# Fitting a nanobody to a helical protein surface

A tyrosine on a short helix marked one side of this binding site, near a longer helix bearing aromatic and acidic side chains. The target was a polymerase beta nucleotidyltransferase domain-containing protein from Nitrospirota, and the binder was a nanobody. All structures and binding effects here were computed, not measured, and may be mistaken.

Target sequence: MKLTGIQMLQLDNFASRNNIRFIVLFGSQTQALSQEGSDYDIAVSLKGGKSFMSDFDVYSQILDGLSTILQIAYEKIDLTDLDNANILLRYEVTCRGKLLYGDELEYLELKSFAYRDYIDAKRLFDLERDLIGKRQKMILESLDKIISK

Starting nanobody: EVQLVESGGGLVQPGGSLRLSCAASGRTDGVYIMGWYRQAPGKGRELVAGIDIAKDFIGYADSVKGRFTISRDNAKNTLYLQMNSLRPEDTAVYYCAFKSQDDDSEGITIETYWGQGTLVTVSS

The two are predicted to dock like this:
Amino acid sequence: MKLTGIQMLQLDNFASRNNIRFIVLFGSQTQALSQEGSDYDIAVSLKGGKSFMSDFDVYSQILDGLSTILQIAYEKIDLTDLDNANILLRYEVTCRGKLLYGDELEYLELKSFAYRDYIDAKRLFDLERDLIGKRQKMILESLDKIISK
Amino acid sequence: EVQLVESGGGLVQPGGSLRLSCAASGRTDGVYIMGWYRQAPGKGRELVAGIDIAKDFIGYADSVKGRFTISRDNAKNTLYLQMNSLRPEDTAVYYCAFKSQDDDSEGITIETYWGQGTLVTVSS
Repeated sequence: MKLTGIQMLQLDNFASRNNIRFIVLFGSQTQALSQEGSDYDIAVSLKGGKSFMSDFDVYSQILDGLSTILQIAYEKIDLTDLDNANILLRYEVTCRGKLLYGDELEYLELKSFAYRDYIDAKRLFDLERDLIGKRQKMILESLDKIISK
Repeated sequence: EVQLVESGGGLVQPGGSLRLSCAASGRTDGVYIMGWYRQAPGKGRELVAGIDIAKDFIGYADSVKGRFTISRDNAKNTLYLQMNSLRPEDTAVYYCAFKSQDDDSEGITIETYWGQGTLVTVSS
């Protein structure tokens, strides 16, 4: 996604009015070409650490503003609360996403913490994934024995 | 191009219940958010409850959570607000609002349509 100079100014003004700390585009839309029918994954962080997902009026205002400024239909925007995101999601957003709005130094600090947290927890995440896969395999084998007799 | 008409307001004792209705007419195919707002005398208009139709997401103001329920009837284009355990501080004019998106050759625009309002008075 490439923003015009006008869009960047509109986004800056909108974010300042709504006490937004970061706006980050992530997921498939960070690639050179967007796919037809693909959603836009947009993570938002508010100043003061409040969640917009617990306040429908704030949620609605952010959705409206992003839709009109970025010219993306509302149904194609998936908003993510960056402040309450888990370790994996924060890593995906900060390390693989594109910062659309926010202080670059604060964002680099956030990115550094997200990366460190991910690395510290990576071994546990890999083990969990392996155990889920093994359990799913065991369930499928058990079902196959029942059906086959 | 959407017209909204609220009904169901009135006078009720504390602890009582009311059900508000909002009938929509006109072009509703671009509507994506439906909501109830209220305005007490001398105060600003505040959101009470809202539905994001596309995301199947419902939100409530903290002051009404657990007491009010928002719902809709797609067949009749009608929005409802069931208000239980009413308190004097719920006294206000209640408005329904529909947000509609128009995506034409000039880009995406958003229009908000408001009803005329229905008065709810909670008094002993």

Numbering runs sequentially along each chain, without an antibody scheme. Each trial edited the template, meaning the best design up to that point.

## Trial 1

With G50→L and Q101→Y adopted, the binder was predicted to bind far more loosely, and the template stayed. The variant had no reliable pose. In CDR3, binder Q101 had hydrogen-bonded to target S67 and the backbone of target Y74, while G50 in CDR2 grazed target F56. Either larger side chain may have crowded the interface.

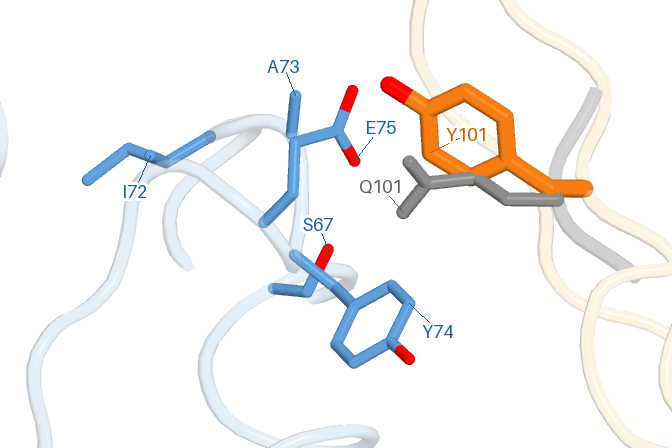
Q101→Y near target S67 and Y74, with the old side chain gray, the new one orange and target residues blue. Dashes in these pictures mark polar contacts in a single prediction; the text goes by what most predictions agree on, which may be fewer bonds.

## Trial 2

The set F57→Y, S100→L, Q101→W and I108→V was flagged as probably much looser than the template. Its placement was uncertain. Binder F57 had rested against target M53, F56 and Y59, a largely nonpolar patch that might not welcome a hydroxyl. Binder I108 had lain along the target's Q71–A73 loop, and valine offered one carbon less to cover it.

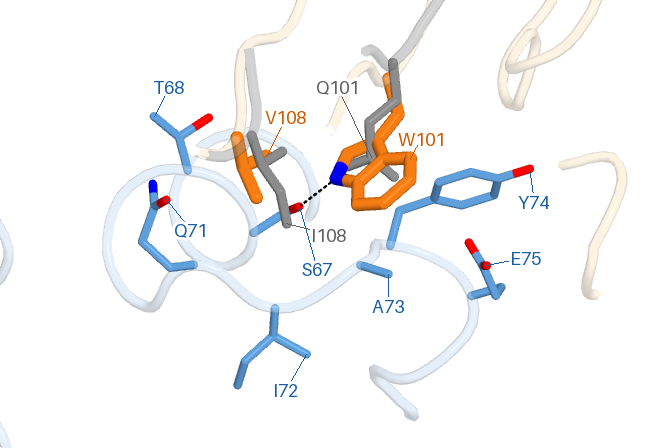
I108→V and Q101→W beside target Q71, I72, A73 and Y74.

## Trial 3

It seemed from the modelling that F57→H, G59→V and Q101→H were strongly unfavorable to binding. No dependable complex emerged. Histidine brought polarity to the binder's aromatic contact at 57, and valine added bulk where binder G59 had skimmed target F56. Neither effect could be separated from the loss of glutamine.

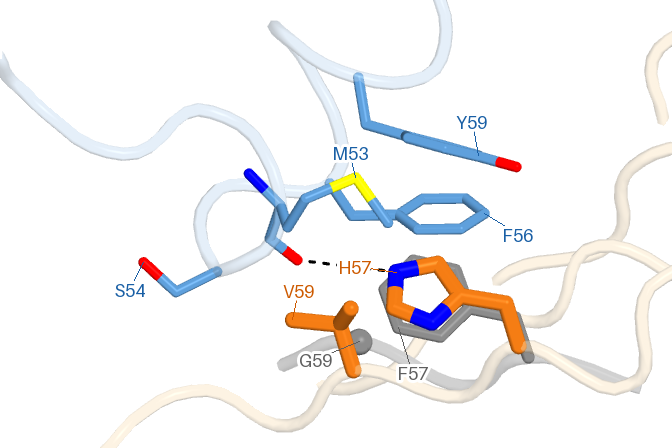
F57→H and G59→V near target M53, F56 and Y59.

## Trial 4

Against the template, F57→V, Q101→N and I110→L likely lost by a wide margin on predicted binding. The pose was unresolved. Asparagine kept the amide of binder Q101 but shortened its reach, leucine reshaped the CDR3 contact with target D64 and T68, and valine removed a ring. Chemical similarity at two positions did not secure the interface.

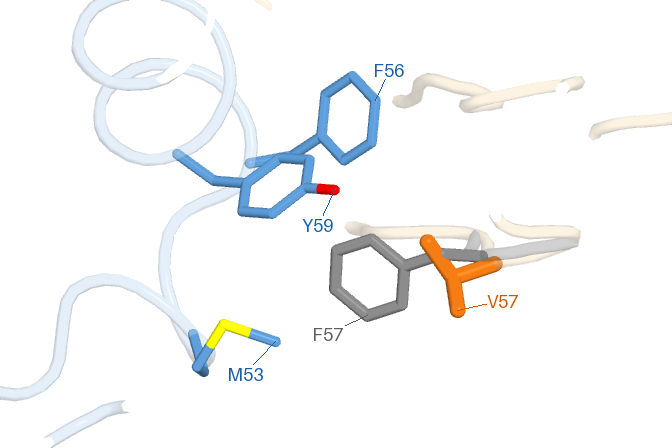
F57→V near target M53, F56 and Y59, with the variant overlaid on the earlier design's pose.

## Trial 5

In this binder, S100→G, Q101→W and D103→I sharply reduced predicted binding, leaving no trustworthy pose. Binder S100 and D103, both in CDR3, had made no lasting target contact. That cast suspicion on the bulky tryptophan, although glycine could also have loosened the loop.

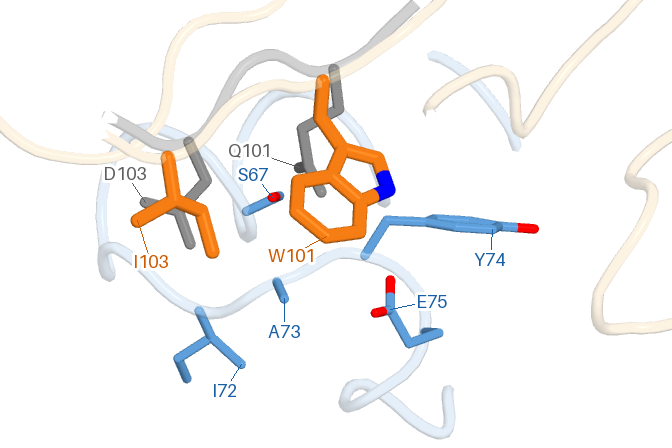
Q101→W and D103→I, shown with target S67, A73, Y74 and E75.

## Trial 6

The variant carrying Q101→W, D103→I and T112→S was computed to be a much weaker binder, again without a settled pose. Binder T112 had no stable contact to lose. Keeping S100 had not rescued the other two edits, so the preceding glycine was not needed for the loss.

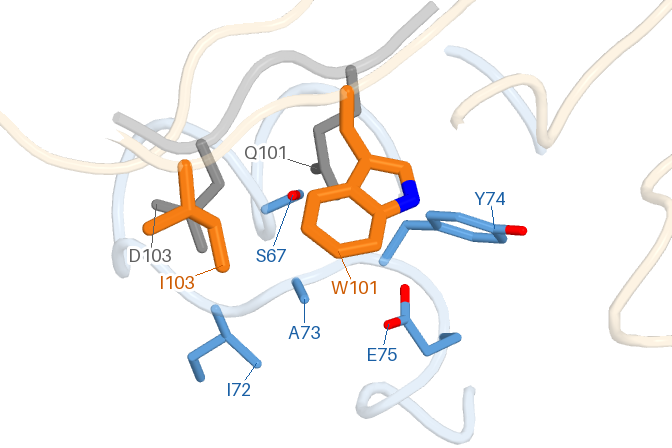
Q101→W and D103→I, shown with target S67 and I72 through E75.

## Trial 7

Once I33→P, G50→R, F57→D and I108→R were introduced, predicted binding fell steeply and the pose became uncertain. Binder I33 in CDR1 had touched target F56 and S60, and proline could have distorted that loop. The other edits put charges at formerly nonpolar contacts, where shedding water is costly.

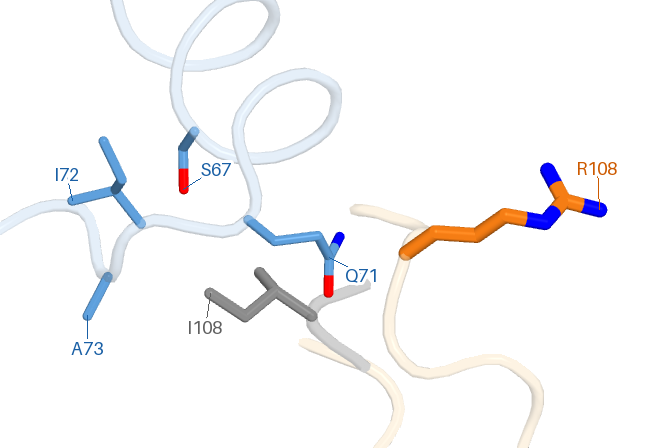
I108→R near target Q71, I72 and A73, with the variant overlaid on the earlier design's pose.

## Trial 8

I51→R, G59→K and I110→E were flagged as probably binding far more loosely, with no credible placement. Binder I51 and G59 had only brushed target F56. Glutamate at binder 110 would have sat near target D64, so repulsion between acids was one plausible cause.

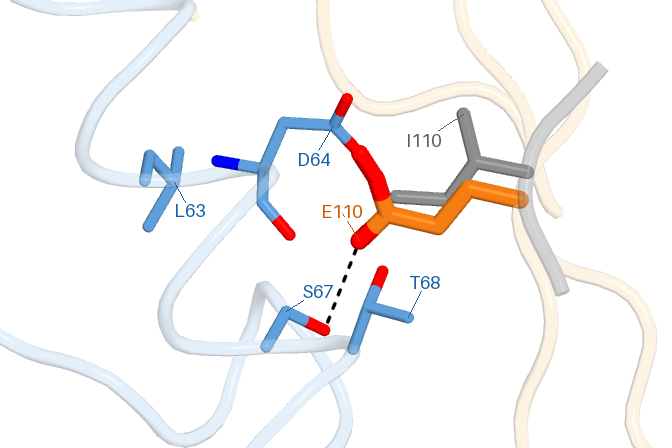
I110→E beside target L63, D64, S67 and T68.

## Trial 9

G50→Y, Q101→F and G107→Y appeared highly unfavorable to predicted binding, and the starting design remained the template. The model could not place this variant reliably. Phenylalanine could not make the side-chain hydrogen bonds of binder Q101, while large rings replaced glycines bordering target F56 and Q71.

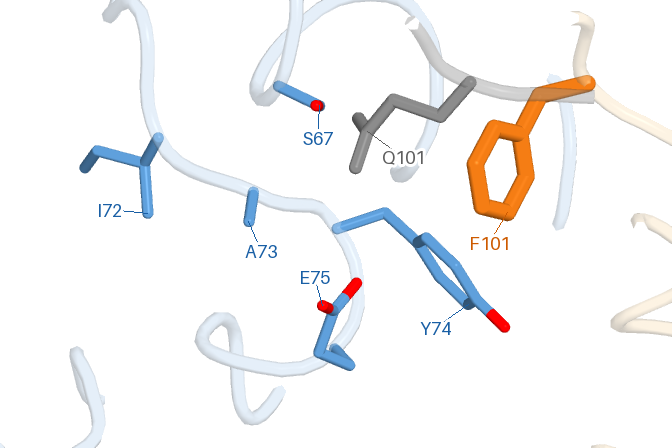
Q101→F near target S67, A73 and Y74.

## Trial 10

Against the template, I33→T and D103→I likely won on predicted binding, and both were carried forward. Binder T33 kept the contact with target F56 but lost that with S60, and binder I103 lightly touched target A73.

Neighboring contacts shifted too. Binder D52 moved its hydrogen bond and side-chain contact from target Y59 to Y74, binder Q101 gained a hydrogen bond to target E75, and binder F57 left target M53. The smaller threonine may have let the binder settle differently, but removing an acid near an acidic surface could also have helped.

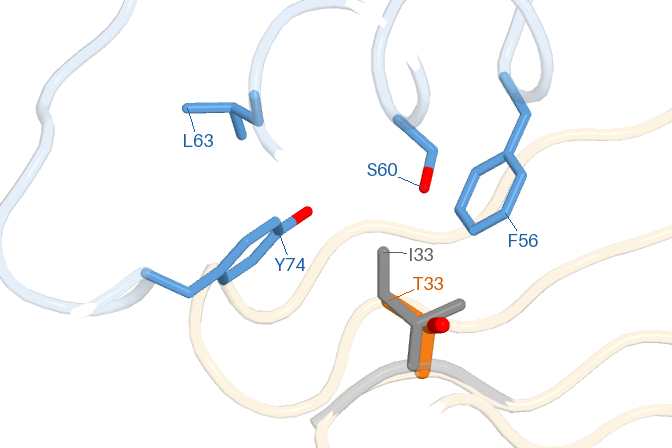
I33→T among target F56, S60, L63 and Y74.

## Trial 11

In the new template, S100→I, Q101→W, E106→R and I108→V greatly reduced predicted binding. No convincing pose remained. Binder S100 and E106 had lacked persistent contacts, whereas Q101 had bonded to target E75 and the Y74 backbone. Losing that amide, or trimming binder I108 against the target loop, seemed the more direct explanation.

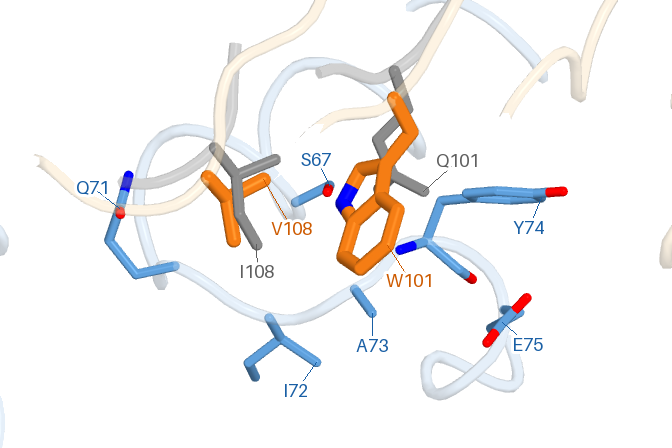
Q101→W and I108→V beside target Q71 through E75.

## Trial 12

With Y32→R, G50→R, D52→E and I108→R, the nanobody was expected to be a far weaker binder, and its pose was undetermined. Binder Y32 had hydrogen-bonded to target D64 while touching Y74, and binder D52 had bonded to that same tyrosine. Longer side chains may have disrupted this arrangement, despite arginine's appeal near an acid.

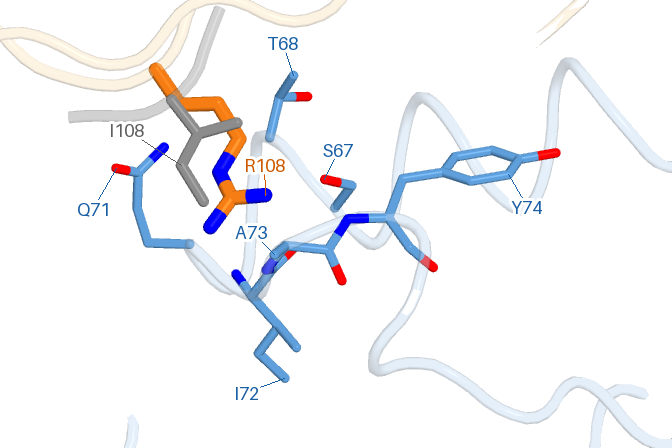
I108→R near target Q71, I72 and A73, with the variant superimposed on the earlier design's pose.

## Trial 13

Once I51→W, K55→R, F57→V and G107→S were adopted, the binder was predicted to bind more tightly, and this became the template. In CDR2, R55 gave up lysine's salt bridge to target D78. It kept the Y74 contact and the bond to the I77 backbone, and added a contact with target L63 and a bond to the Y74 backbone. Arginine's broad, flat end can donate several hydrogen bonds, which may have suited this spot.

Binder D52 also regained target Y59, while V57 touched only Y59, losing target F56. W51 and S107 remained marginal contacts. No edit was isolated, but valine at 57 was evidently tolerable in this combination.

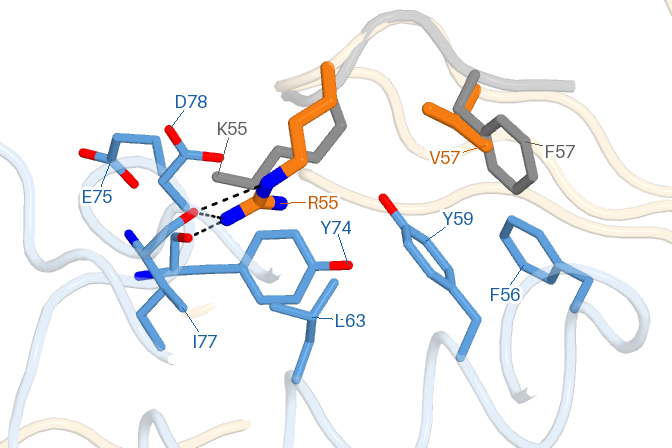
K55→R and F57→V among target F56, Y59, L63, Y74 and I77.

## Trial 14

D52→S, G59→R and E106→A were flagged as probably far looser than the template, and no firm pose was found. Binder D52 had hydrogen-bonded to both target Y59 and Y74, a span that serine was probably too short to bridge. Arginine may also have crowded target F56, while binder E106 had merely grazed target Q71.

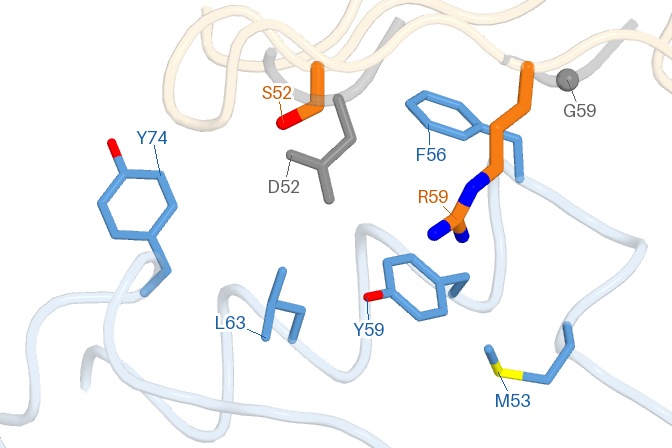
D52→S and G59→R near target F56, Y59 and Y74.

## Trial 15

A54→P, V57→F and S107→G together seemed favorable to predicted binding, and all were kept. Restored binder F57 covered target M53, F56 and Y59, where valine had reached only Y59. Binder P54 touched target Y74 and E75 as alanine had, perhaps while stiffening CDR2. Binder G107 still skimmed target Q71, and binder Y32 gained contact with target D64. The wider aromatic contact was a plausible contributor, though not tested alone.

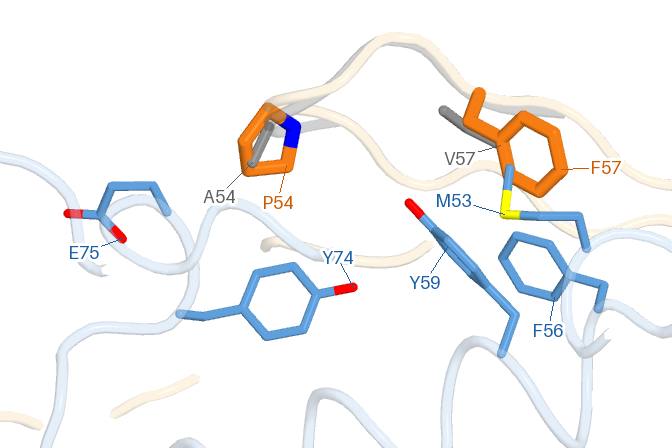
V57→F and A54→P beside target M53, F56, Y59, Y74 and E75.

## Trial 16

Against the template, R55→K and G107→D likely lost heavily on predicted binding, and neither was kept. Binder K55 recovered the salt bridge to target D78 and retained the I77 backbone bond, but lost L63 and both interactions with Y74. Binder Q101 traded its bond to target E75 for one to S67, and D107 hardly touched target Q71. The salt bridge apparently did not repay these losses, although the added acid may have shared the blame.

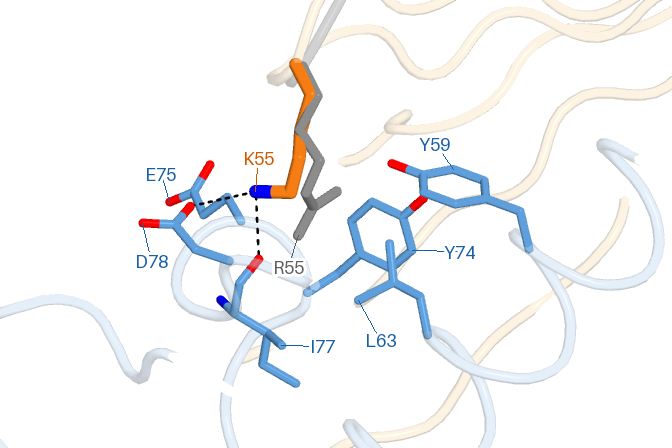
R55→K among target L63, Y74, I77 and D78.

## The resulting design

The best design came from trial 15 and was predicted to bind far better than the start, with a confidently modelled interface. It carried I33→T, I51→W, A54→P, K55→R and D103→I.

Final nanobody: EVQLVESGGGLVQPGGSLRLSCAASGRTDGVYTMGWYRQAPGKGRELVAGWDIPRDFIGYADSVKGRFTISRDNAKNTLYLQMNSLRPEDTAVYYCAFKSQDIDSEGITIETYWGQGTLVTVSS

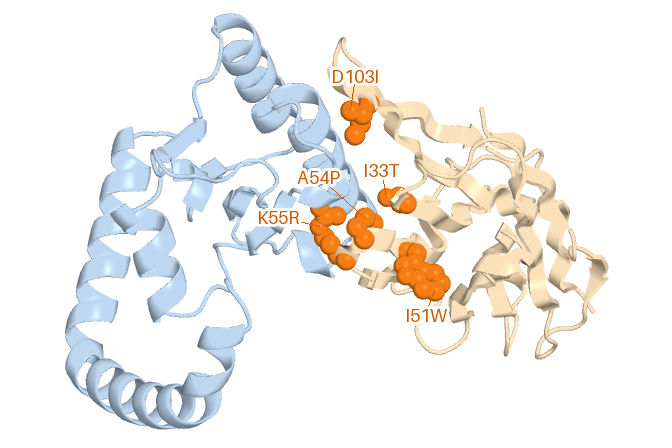
The final complex, with the target pale blue, the binder pale orange and side chains that differ from the start as orange spheres.

## What this target wants

The predictions favored surrounding target Y74 with an aromatic residue at binder 32, an aspartate at 52 bridging it to target Y59, a compact residue at 54, and arginine and glutamine at 55 and 101 bonding to its backbone. Around target F56, they favored threonine at binder 33 and phenylalanine at 57, supported by framework L47. Binder Y37 hydrogen-bonded to target D57, and binder K99 paired with target D64. Isoleucines at binder 108 and 110 covered the target's Q71–A73 loop and the helix at D64 and T68.

The predictions disfavored every variant that replaced binder Q101, D52, I108 or I110, or enlarged G50 or G59. Since edits always came in groups, these were patterns rather than proven individual effects. The modelled preference was to keep those glycines, avoid charges on nonpolar contacts, and preserve side chains that combine a close fit with hydrogen bonding.